# Nanobody designs against a putative oxidoreductase from Actinomycetes

Target, the putative oxidoreductase or possibly one domain of it: MATSVELLGPIREVGLPEGRIRYHERGEGPPIVFVHGIIANADVWRHIVPALAQRYRCITPDWPLGEHVLPMRVGTDFSLFGLADLVDRMLAALVLNEVTMVGNDTGGAICQAVAALHPKRLARLVLTPCEAFDNFLPLPIKHLQMFGRTPAGLMGASR

Starting nanobody, numbered sequentially along the chain: QVQLVETGGGLVQAGGSLRLSCAASGNISSFNFVGWYRQAPGKQRELVAAILRSGETGYADSVQGRFTISRDNAKNAVYLQMNSLTPEDTAVYFCNALLVVEIIEGRFYNYWGQGTQVTVSS

Computed backbone of the complex, before any changes:
């Protein structure tokens, strides 16, 4: 059985005003930040990150949505808008730009809120259903692999 | 070209109510996320309410329980019902709509209305 570190890369942490966020990082290239749904963690991405990490810098945080290990500071805003602000703060702390955000279910809602509130660091959104990841690469993720090989894919950002 | 038009702003006494409307030139139900933002003089613009295509809604803490966002597909509009208004709700209110262009490219576009003034007197 491959471990989360073997599939998603080494564990890292970043300190934010809301608390510390644990994340995996694997690969080099244009950044992809993954947003899992409620009652989940970074491990939901274990079947797709190894392929994408061949061409992308894949960042898979454990967002504070129920299965995160590191507690958030008391008073943290866990509303949709508060979580969108948290995501943007992490992007800023890691100095990320031209980010592709990938989200499923509640994570997809958060990604949309980030794009509405904080579009500046984002290039693309990929909104996927969660069960599509277990057996094969979902269609939107396959298109990310294609875009990573062409300048048009990298330059397809909107604001 | 999508156009958004806000109506329903105006002057109201504290404790009163207003209903803002956001009409779109295209089909409002096609947007992934429709939000109401406000900007008071000297302050940054803030998102106060949003409704997703799924019907899921979100609110800022400052308006939770007083404001209600809704979508009426028959009238092709998104509404913001604002109750129990206070002078701190005074701002220009903007409608925003996010379109995520199909999964192939992942492009997204934000569209903005011109804004409507809401003034709450004490």
């Amino acid at each position: 059985m491959a471990t989360s570190v073997e599939l998603l890369g080494p564990i890292r942490e970043v300190g934010l005003p809301e608390g510390r966020i644990r994340y995996h990082e694997r690969g080099e290239g244009p950044p992809i930040v993954f947003v899992h749904g409620i009652i989940a963690n970074a491990d939901v991405w274990r079947h797709i990150v190894p392929a994408l990490a061949q061409r992308y810098r894949c960042i898979t945080p454990d967002w504070p949505l129920g299965e995160h290990v590191l507690p958030m500071r008391v008073g943290t805003d866990f509303s949709l808008f508060g979580l969108a602000d948290l995501v943007d703060r992490m992007l800023a702390a890691l100095v990320l730009n031209e980010v592709t955000m990938v989200g499923n279910d509640t994570g997809g809602a958060i990604c949309q809120a980030v794009a509405a509130l904080h579009p500046k660091r984002l290039a693309r959104l990929v909104l996927t259903p969660c069960e599509a990841f277990d057996n094969f690469l979902p269609l939107p993720i396959k298109h990310l692999q294609m875009f990573g090989r062409t300048p048009a894919g990298l330059m397809g950002a909107s604001r | 070209q999508v156009q958004l038009v806000e109506t329903g702003g105006g002057l109201v006494q504290a404790g009163g109510s207003l209903r803002l409307s956001c009409a779109a030139s295209g089909n409002i139900s096609s947007f992934n996320f429709v939000g109401w933002y406000r900007q008071a003089p000297g302050k940054q613009r803030e998102l106060v309410a949003a409704i997703l295509r799924s019907g899921e809604t979100g609110y800022a803490d400052s308006v939770q329980g007083r404001f209600t966002i809704s979508r009426d597909n028959a009238k092709n509009a998104v509404y913001l019902q604002m109750n129990s208004l206070t002078p701190e709700d005074t701002a220009v209110y903007f409608c925003n709509a996010l379109l995520v262009v199909e999964i192939i490219e992942g492009r997204f576009y934000n569209y903005w209305g011109q804004g409507t003034q809401v003034t709450v007197s004490s």

All structures and binding outcomes here were computed from modelled complexes, not measured.

## Design 1

The CDR2 mutation p.Gly58Val was predicted to be very harmful. Binder Gly58 had only grazed target Phe81, and with valine the model found no reliable binding arrangement. A side chain that branches so close to the backbone may have been too bulky for this spot. The starting sequence remained the working design.

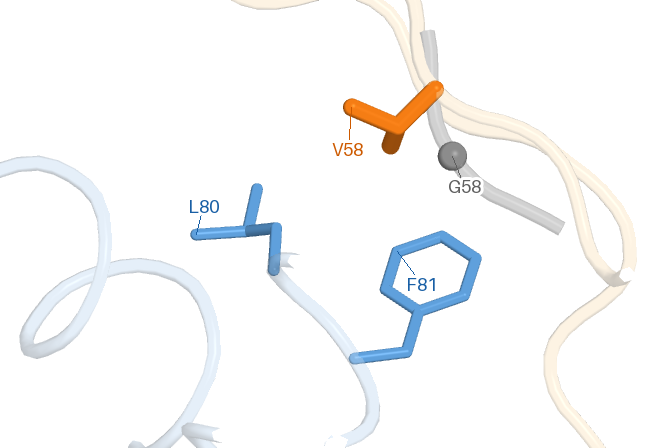
Close-up of p.Gly58Val by target Leu80 and Phe81, with the old side chain gray, the new one orange and target residues blue. Only one of the repeated predictions is pictured each time, with dashes for its possible hydrogen bonds; the description keeps to bonds found in a majority of the models.

## Design 2

With p.Asn96Asp + p.Gly106Asp + p.Phe108Leu, the nanobody was far less likely to bind, by the model. In CDR3, Asn96 had brushed target Ala116, Gly106 had made a backbone-to-backbone hydrogen bond with target Leu125, and Phe108 had packed against target Ala115, Pro119 and Leu122 through Leu125. The variant could not be placed with confidence. Either the added negative charges or the missing ring could have been responsible.

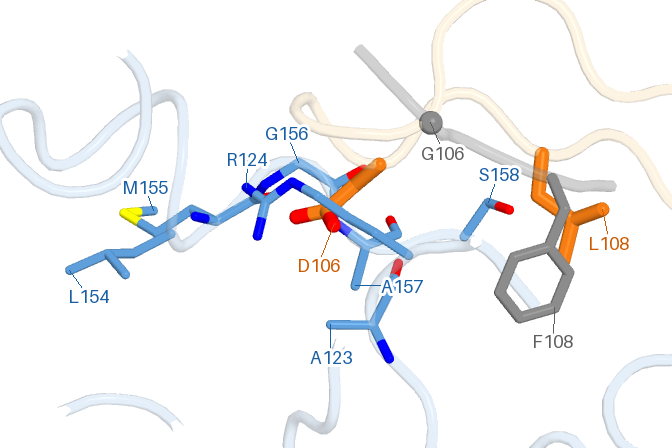
p.Phe108Leu and p.Gly106Asp, overlaid on the earlier pose, with target Ala123, Arg124 and Leu154 through Ser158.

## Design 3

A large predicted loss followed p.Leu98Lys. The CDR3 leucine had rested against Gln112 and Ala115 on a target helix, whereas the lysine variant had no dependable pose. Lysine probably fitted poorly here, since it replaced a branched hydrocarbon with a flexible chain whose charged tip is costly to bury.

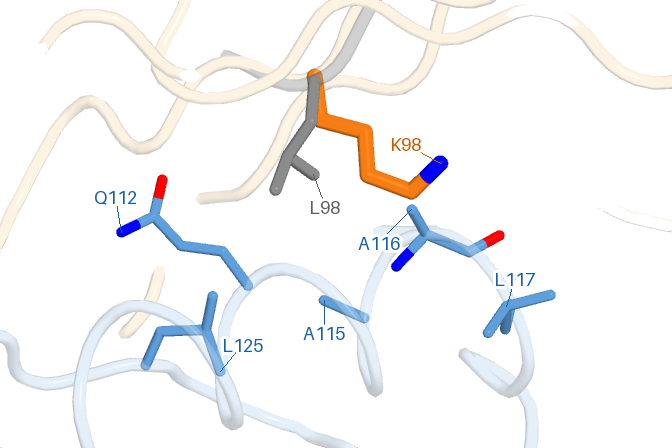
p.Leu98Lys, overlaid on the earlier pose, near target Gln112, Ala115 and Ala116.

## Design 4

The pair p.Ile103Val + p.Phe108Ile was far inferior by the score. Binder Ile103 had lain against target Leu139 and Pro140, while Phe108 had reached from target Ala115 across to the strand carrying Arg124 and Leu125. No credible complex emerged. Both replacements were hydrophobic but smaller, and the loss of the broad aromatic face seemed the likelier problem, though it was not tested separately.

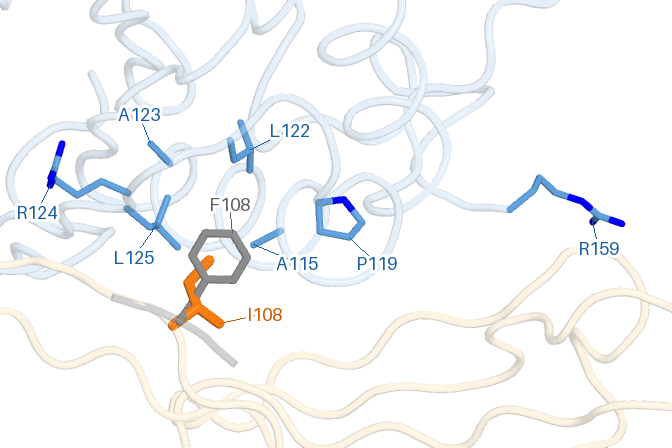
p.Phe108Ile among target Ala115, Pro119 and Leu122 through Leu125.

## Design 5

The p.Gly106Ser variant was predicted to bind much more weakly. Binder Gly106 had paired its backbone with that of target Leu125, and the serine version could not be positioned reliably. Serine offers the same backbone bonding groups, so the cause may have been a lack of room for a side chain, or a loop conformation that only glycine adopts easily.

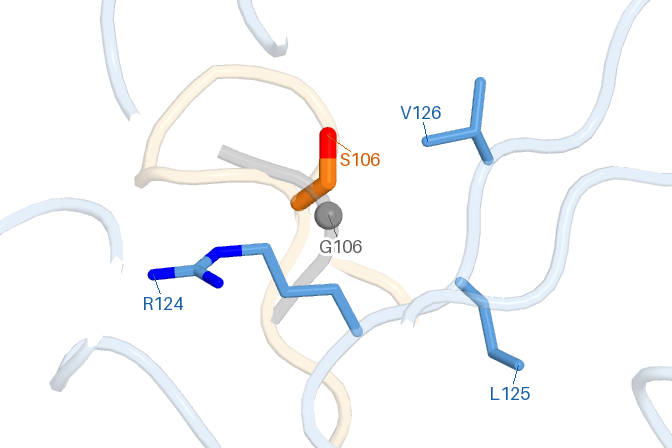
p.Gly106Ser, overlaid on the earlier pose, beside target Arg124, Leu125 and Val126.

## Design 6

Combining p.Phe33Tyr + p.Ile103Arg + p.Phe108Val gave a large predicted loss. Phe33 in CDR1 had covered target Gln112, Ala113 and Ala116, and the two CDR3 residues had made the nonpolar contacts described above. The model settled on no trustworthy pose. A new hydroxyl, a new charge and a much smaller side chain arrived together, so their effects could not be separated.

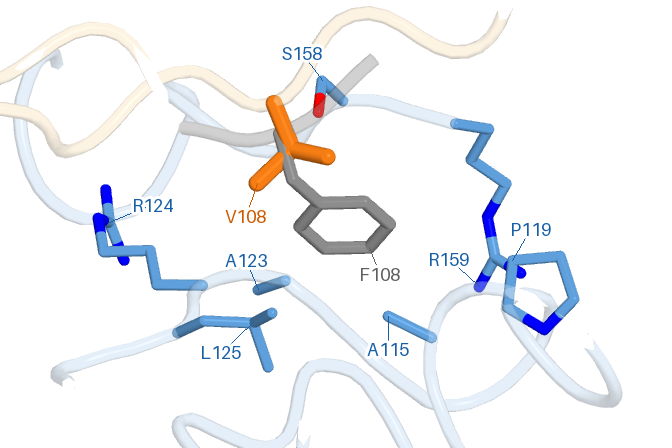
p.Phe108Val, overlaid on the earlier pose, with target Ala115, Pro119 and Ala123 through Leu125.

## Design 7

The p.Gly58Ala variant was predicted to bind more tightly, and it became the working design. Where the binder's glycine had hardly reached target Phe81, alanine packed against both Leu80 and Phe81. Given the valine result, this helical patch appeared to have room for a methyl group and little more. Binder Arg107 also came close to target Arg124, a pairing of like charges that did not cancel the predicted gain.

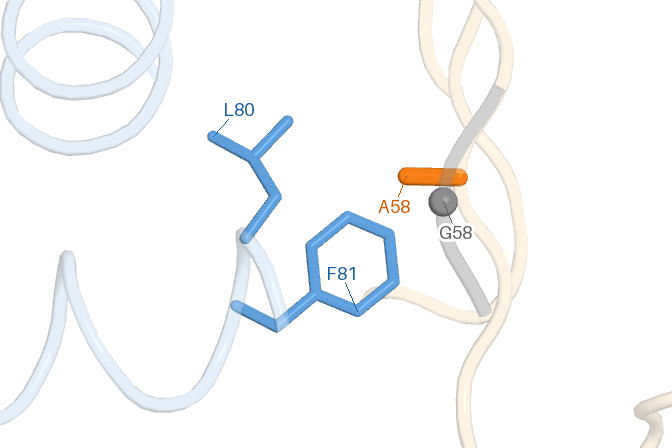
p.Gly58Ala against target Leu80 and Phe81.

## Design 8

The model rated p.Leu98Ile + p.Val100Leu + p.Gly106Asp far less likely to bind than the working design. Binder Leu98 had contacted target Gln112 and Ala115, while Val100 and Gly106 had both engaged target Leu125. No convincing pose remained. The aspartate was a plausible culprit, because even serine had been poorly tolerated at 106, but the two reshaped hydrophobic side chains may also have contributed.

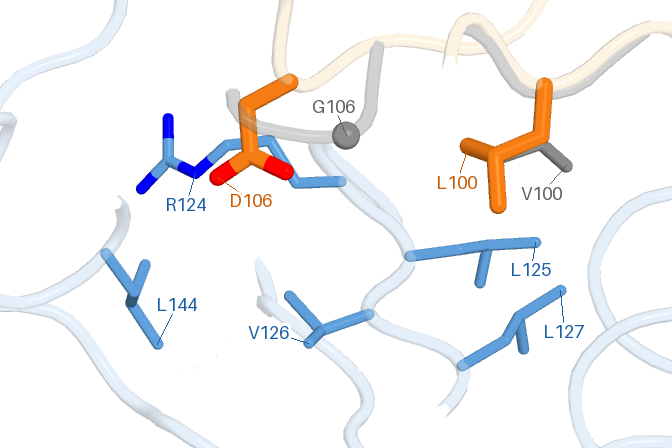
p.Gly106Asp and p.Val100Leu, overlaid on the earlier pose, along target Arg124 through Leu127.

## Design 9

By the score, p.Asn110Ile was far inferior. The CDR3 asparagine had hydrogen-bonded to the backbone of target Ala115, which an isoleucine side chain cannot do, and the new residue leaned on target Pro119 instead. The pose shifted: binder Phe108 lost its own contact with Pro119, and binder Glu105 gained a backbone hydrogen bond to target Arg124. The new contacts apparently did not replace the polar anchor.

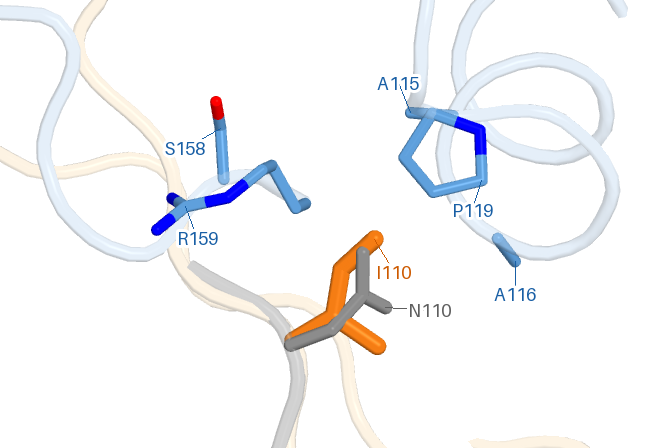
p.Asn110Ile near target Ala115, Ala116 and Pro119.

## Design 10

The CDR2 pair p.Leu52Trp + p.Glu56Met was predicted to be helpful and was carried into the working design, joining Ala58. Binder Leu52 had packed only on target Ala109. Tryptophan spread across target Leu80, Ala109 and Gln112 and hydrogen-bonded to the Ala109 backbone, as its ring NH allows. Binder Glu56 had made no lasting contact, whereas methionine lay against target Leu80. Both plausibly helped cover this hydrophobic surface, but neither was tested alone.

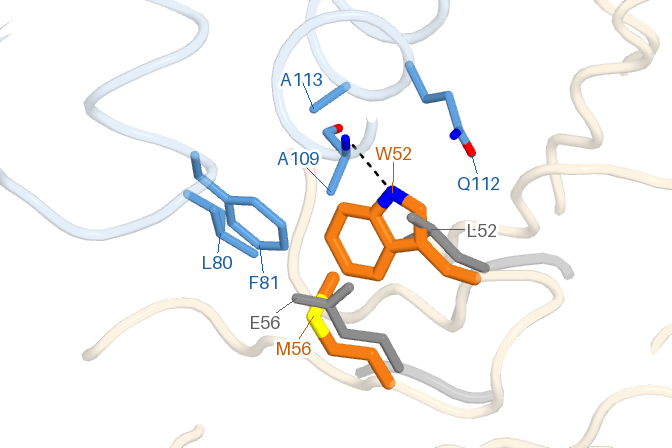
p.Leu52Trp and p.Glu56Met with target Leu80, Phe81, Ala109 and Gln112.

## Design 11

On its own, p.Phe108Pro produced a large predicted loss. The binder's phenylalanine had spanned target Ala115, Pro119, Leu122, Ala123, Arg124 and Leu125. Proline kept only Ala115, and the pose moved. Its small ring probably could not fill the space between the target's helix and strand, and its rigid backbone may also have distorted CDR3.

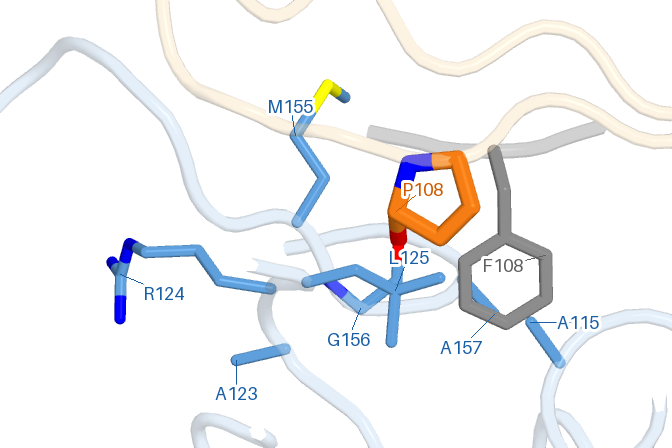
p.Phe108Pro with target Ala115 and Ala123 through Leu125.

## Design 12

The triple variant p.Trp52Met + p.Leu98Tyr + p.Glu105Phe was predicted to bind far more weakly. In the working design, Trp52 had packed on and hydrogen-bonded to the helix at target Ala109, Leu98 had met target Gln112 and Ala115, and Glu105 had rested on target Leu139. The modelled complex became unreliable. Methionine lacks tryptophan's hydrogen-bond donor, and tyrosine may have crowded position 98, but no single cause was established.

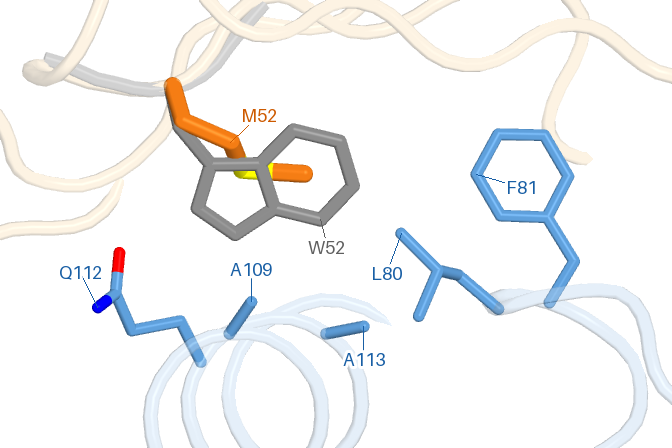
p.Trp52Met, overlaid on the earlier pose, near target Leu80, Ala109 and Gln112.

## Design 13

Together, p.Asn32Ser + p.Phe108Trp were predicted to be very harmful. Asn32 in CDR1 had skimmed target Gln112 and Leu127, and serine formed a hydrogen bond to Gln112. Tryptophan at 108 kept target Ala115, Leu122, Arg124 and Leu125 but lost Pro119 and Ala123. The pose shifted, and binder Tyr37 no longer packed on target Leu117. The larger ring may have pushed the nanobody out of position, although the serine could not be excluded as a cause.

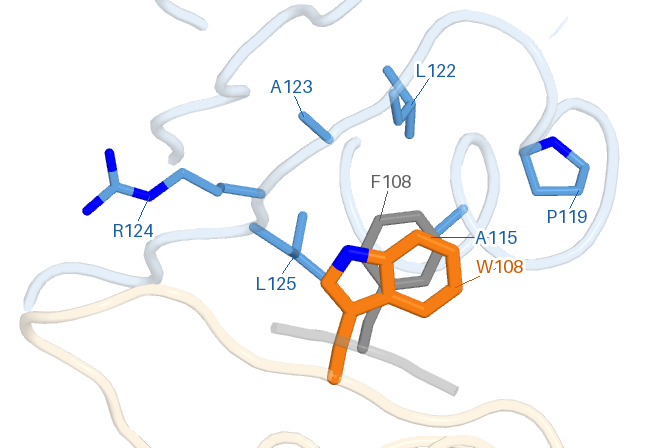
p.Phe108Trp among target Ala115, Pro119 and Leu122 through Leu125.

## Design 14

The p.Asn110Trp mutation made the nanobody much less likely to bind, by the model. The asparagine had been hydrogen-bonded to the backbone of target Ala115, and the tryptophan variant had no well-defined pose. Taken with the isoleucine result, this suggested that the site favored a compact polar group over extra hydrophobic bulk.

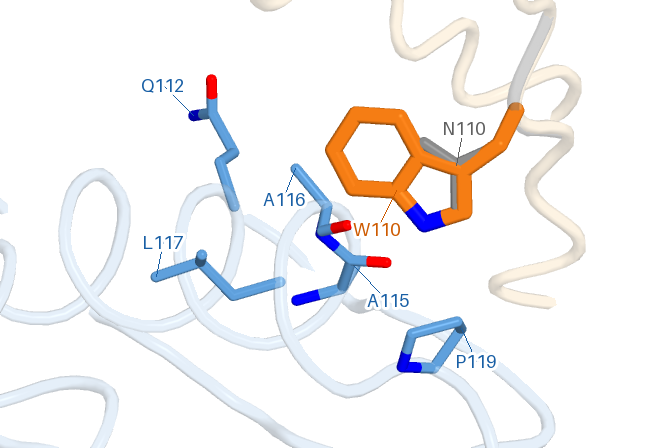
p.Asn110Trp, overlaid on the earlier pose, near target Ala115, Ala116 and Pro119.

## Design 15

Predicted binding was much weaker with p.Leu98Thr. Binder Leu98 had packed against target Gln112 and Ala115, while threonine made only glancing contact with Ala115 and Ala116. It was probably too short and polar to fill the space. Since lysine had also fared badly, the position seemed to need both leucine's reach and its nonpolar shape.

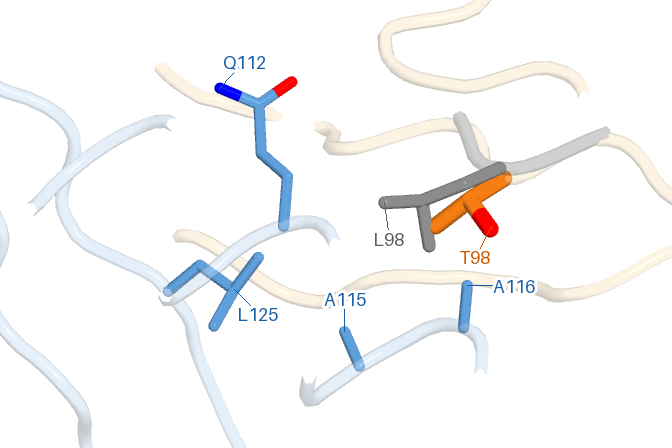
p.Leu98Thr facing target Gln112, Ala115 and Ala116.

## Design 16

The set p.Val100Ile + p.Ile103Val + p.Ile104Lys was superior by the score and entered the working design. Binder Val100 had packed on target Leu125, and isoleucine extended that contact to Leu127. Binder Ile103 and Ile104 had by then lost their steady target contacts. Val103 made none either, and Lys104 only brushed target Arg124. The wider hydrophobic contact at 100 was a reasonable explanation, but the pose also shifted and no mutation was isolated.

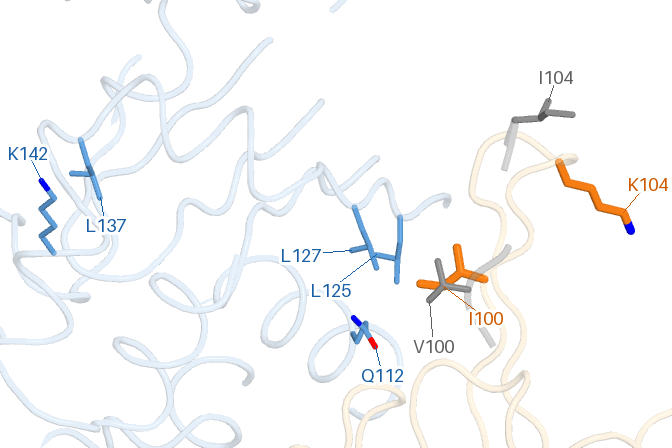
p.Val100Ile and p.Ile104Lys with target Gln112, Leu125, Leu127, Leu137 and Lys142.

## The final design

Design 16 was the best overall, carrying p.Leu52Trp + p.Glu56Met + p.Gly58Ala + p.Val100Ile + p.Ile103Val + p.Ile104Lys. It was predicted to bind far more tightly than the start, with a confidently modelled interface.

Final sequence: QVQLVETGGGLVQAGGSLRLSCAASGNISSFNFVGWYRQAPGKQRELVAAIWRSGMTAYADSVQGRFTISRDNAKNAVYLQMNSLTPEDTAVYFCNALLIVEVKEGRFYNYWGQGTQVTVSS

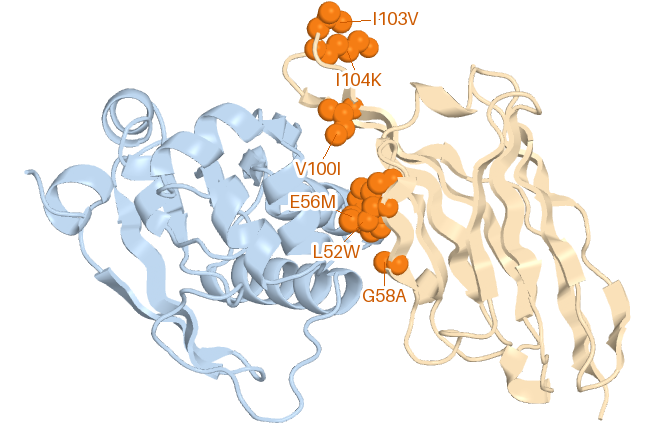
The whole final complex, with the target pale blue, the binder pale orange and side chains that differ from the start as orange spheres.

## What the predictions favored

On the target's helices, the predictions favored closely fitted hydrophobic cover. Target Leu80, Phe81 and Ala109 were met in CDR2 by a large aromatic hydrogen-bond donor at 52 (Trp), a flexible nonpolar chain at 56 (Met) and just a methyl at 58 (Ala). Binder Phe33, Tyr37, Leu47 and Ala50 completed this surface, with Tyr37 hydrogen-bonding to the backbone of target Ala116, although none was varied alone.

In CDR3, they favored leucine at 98 against target Gln112 and Ala115, glycine at 106 for backbone pairing with target Leu125, phenylalanine at 108 between helix and strand, and asparagine at 110 for the bond to target Ala115. Every design that altered one of these gave a large predicted loss. Isoleucine at 100 suited target Leu125 and Leu127, while binder positions 103 and 104 made little final contact.

The predictions argued against valine's bulk at 58, charged or short polar residues at 98, even a small side chain at 106 and large hydrophobic residues at 110. They also argued against replacing the ring at 108, though only proline was tested there alone.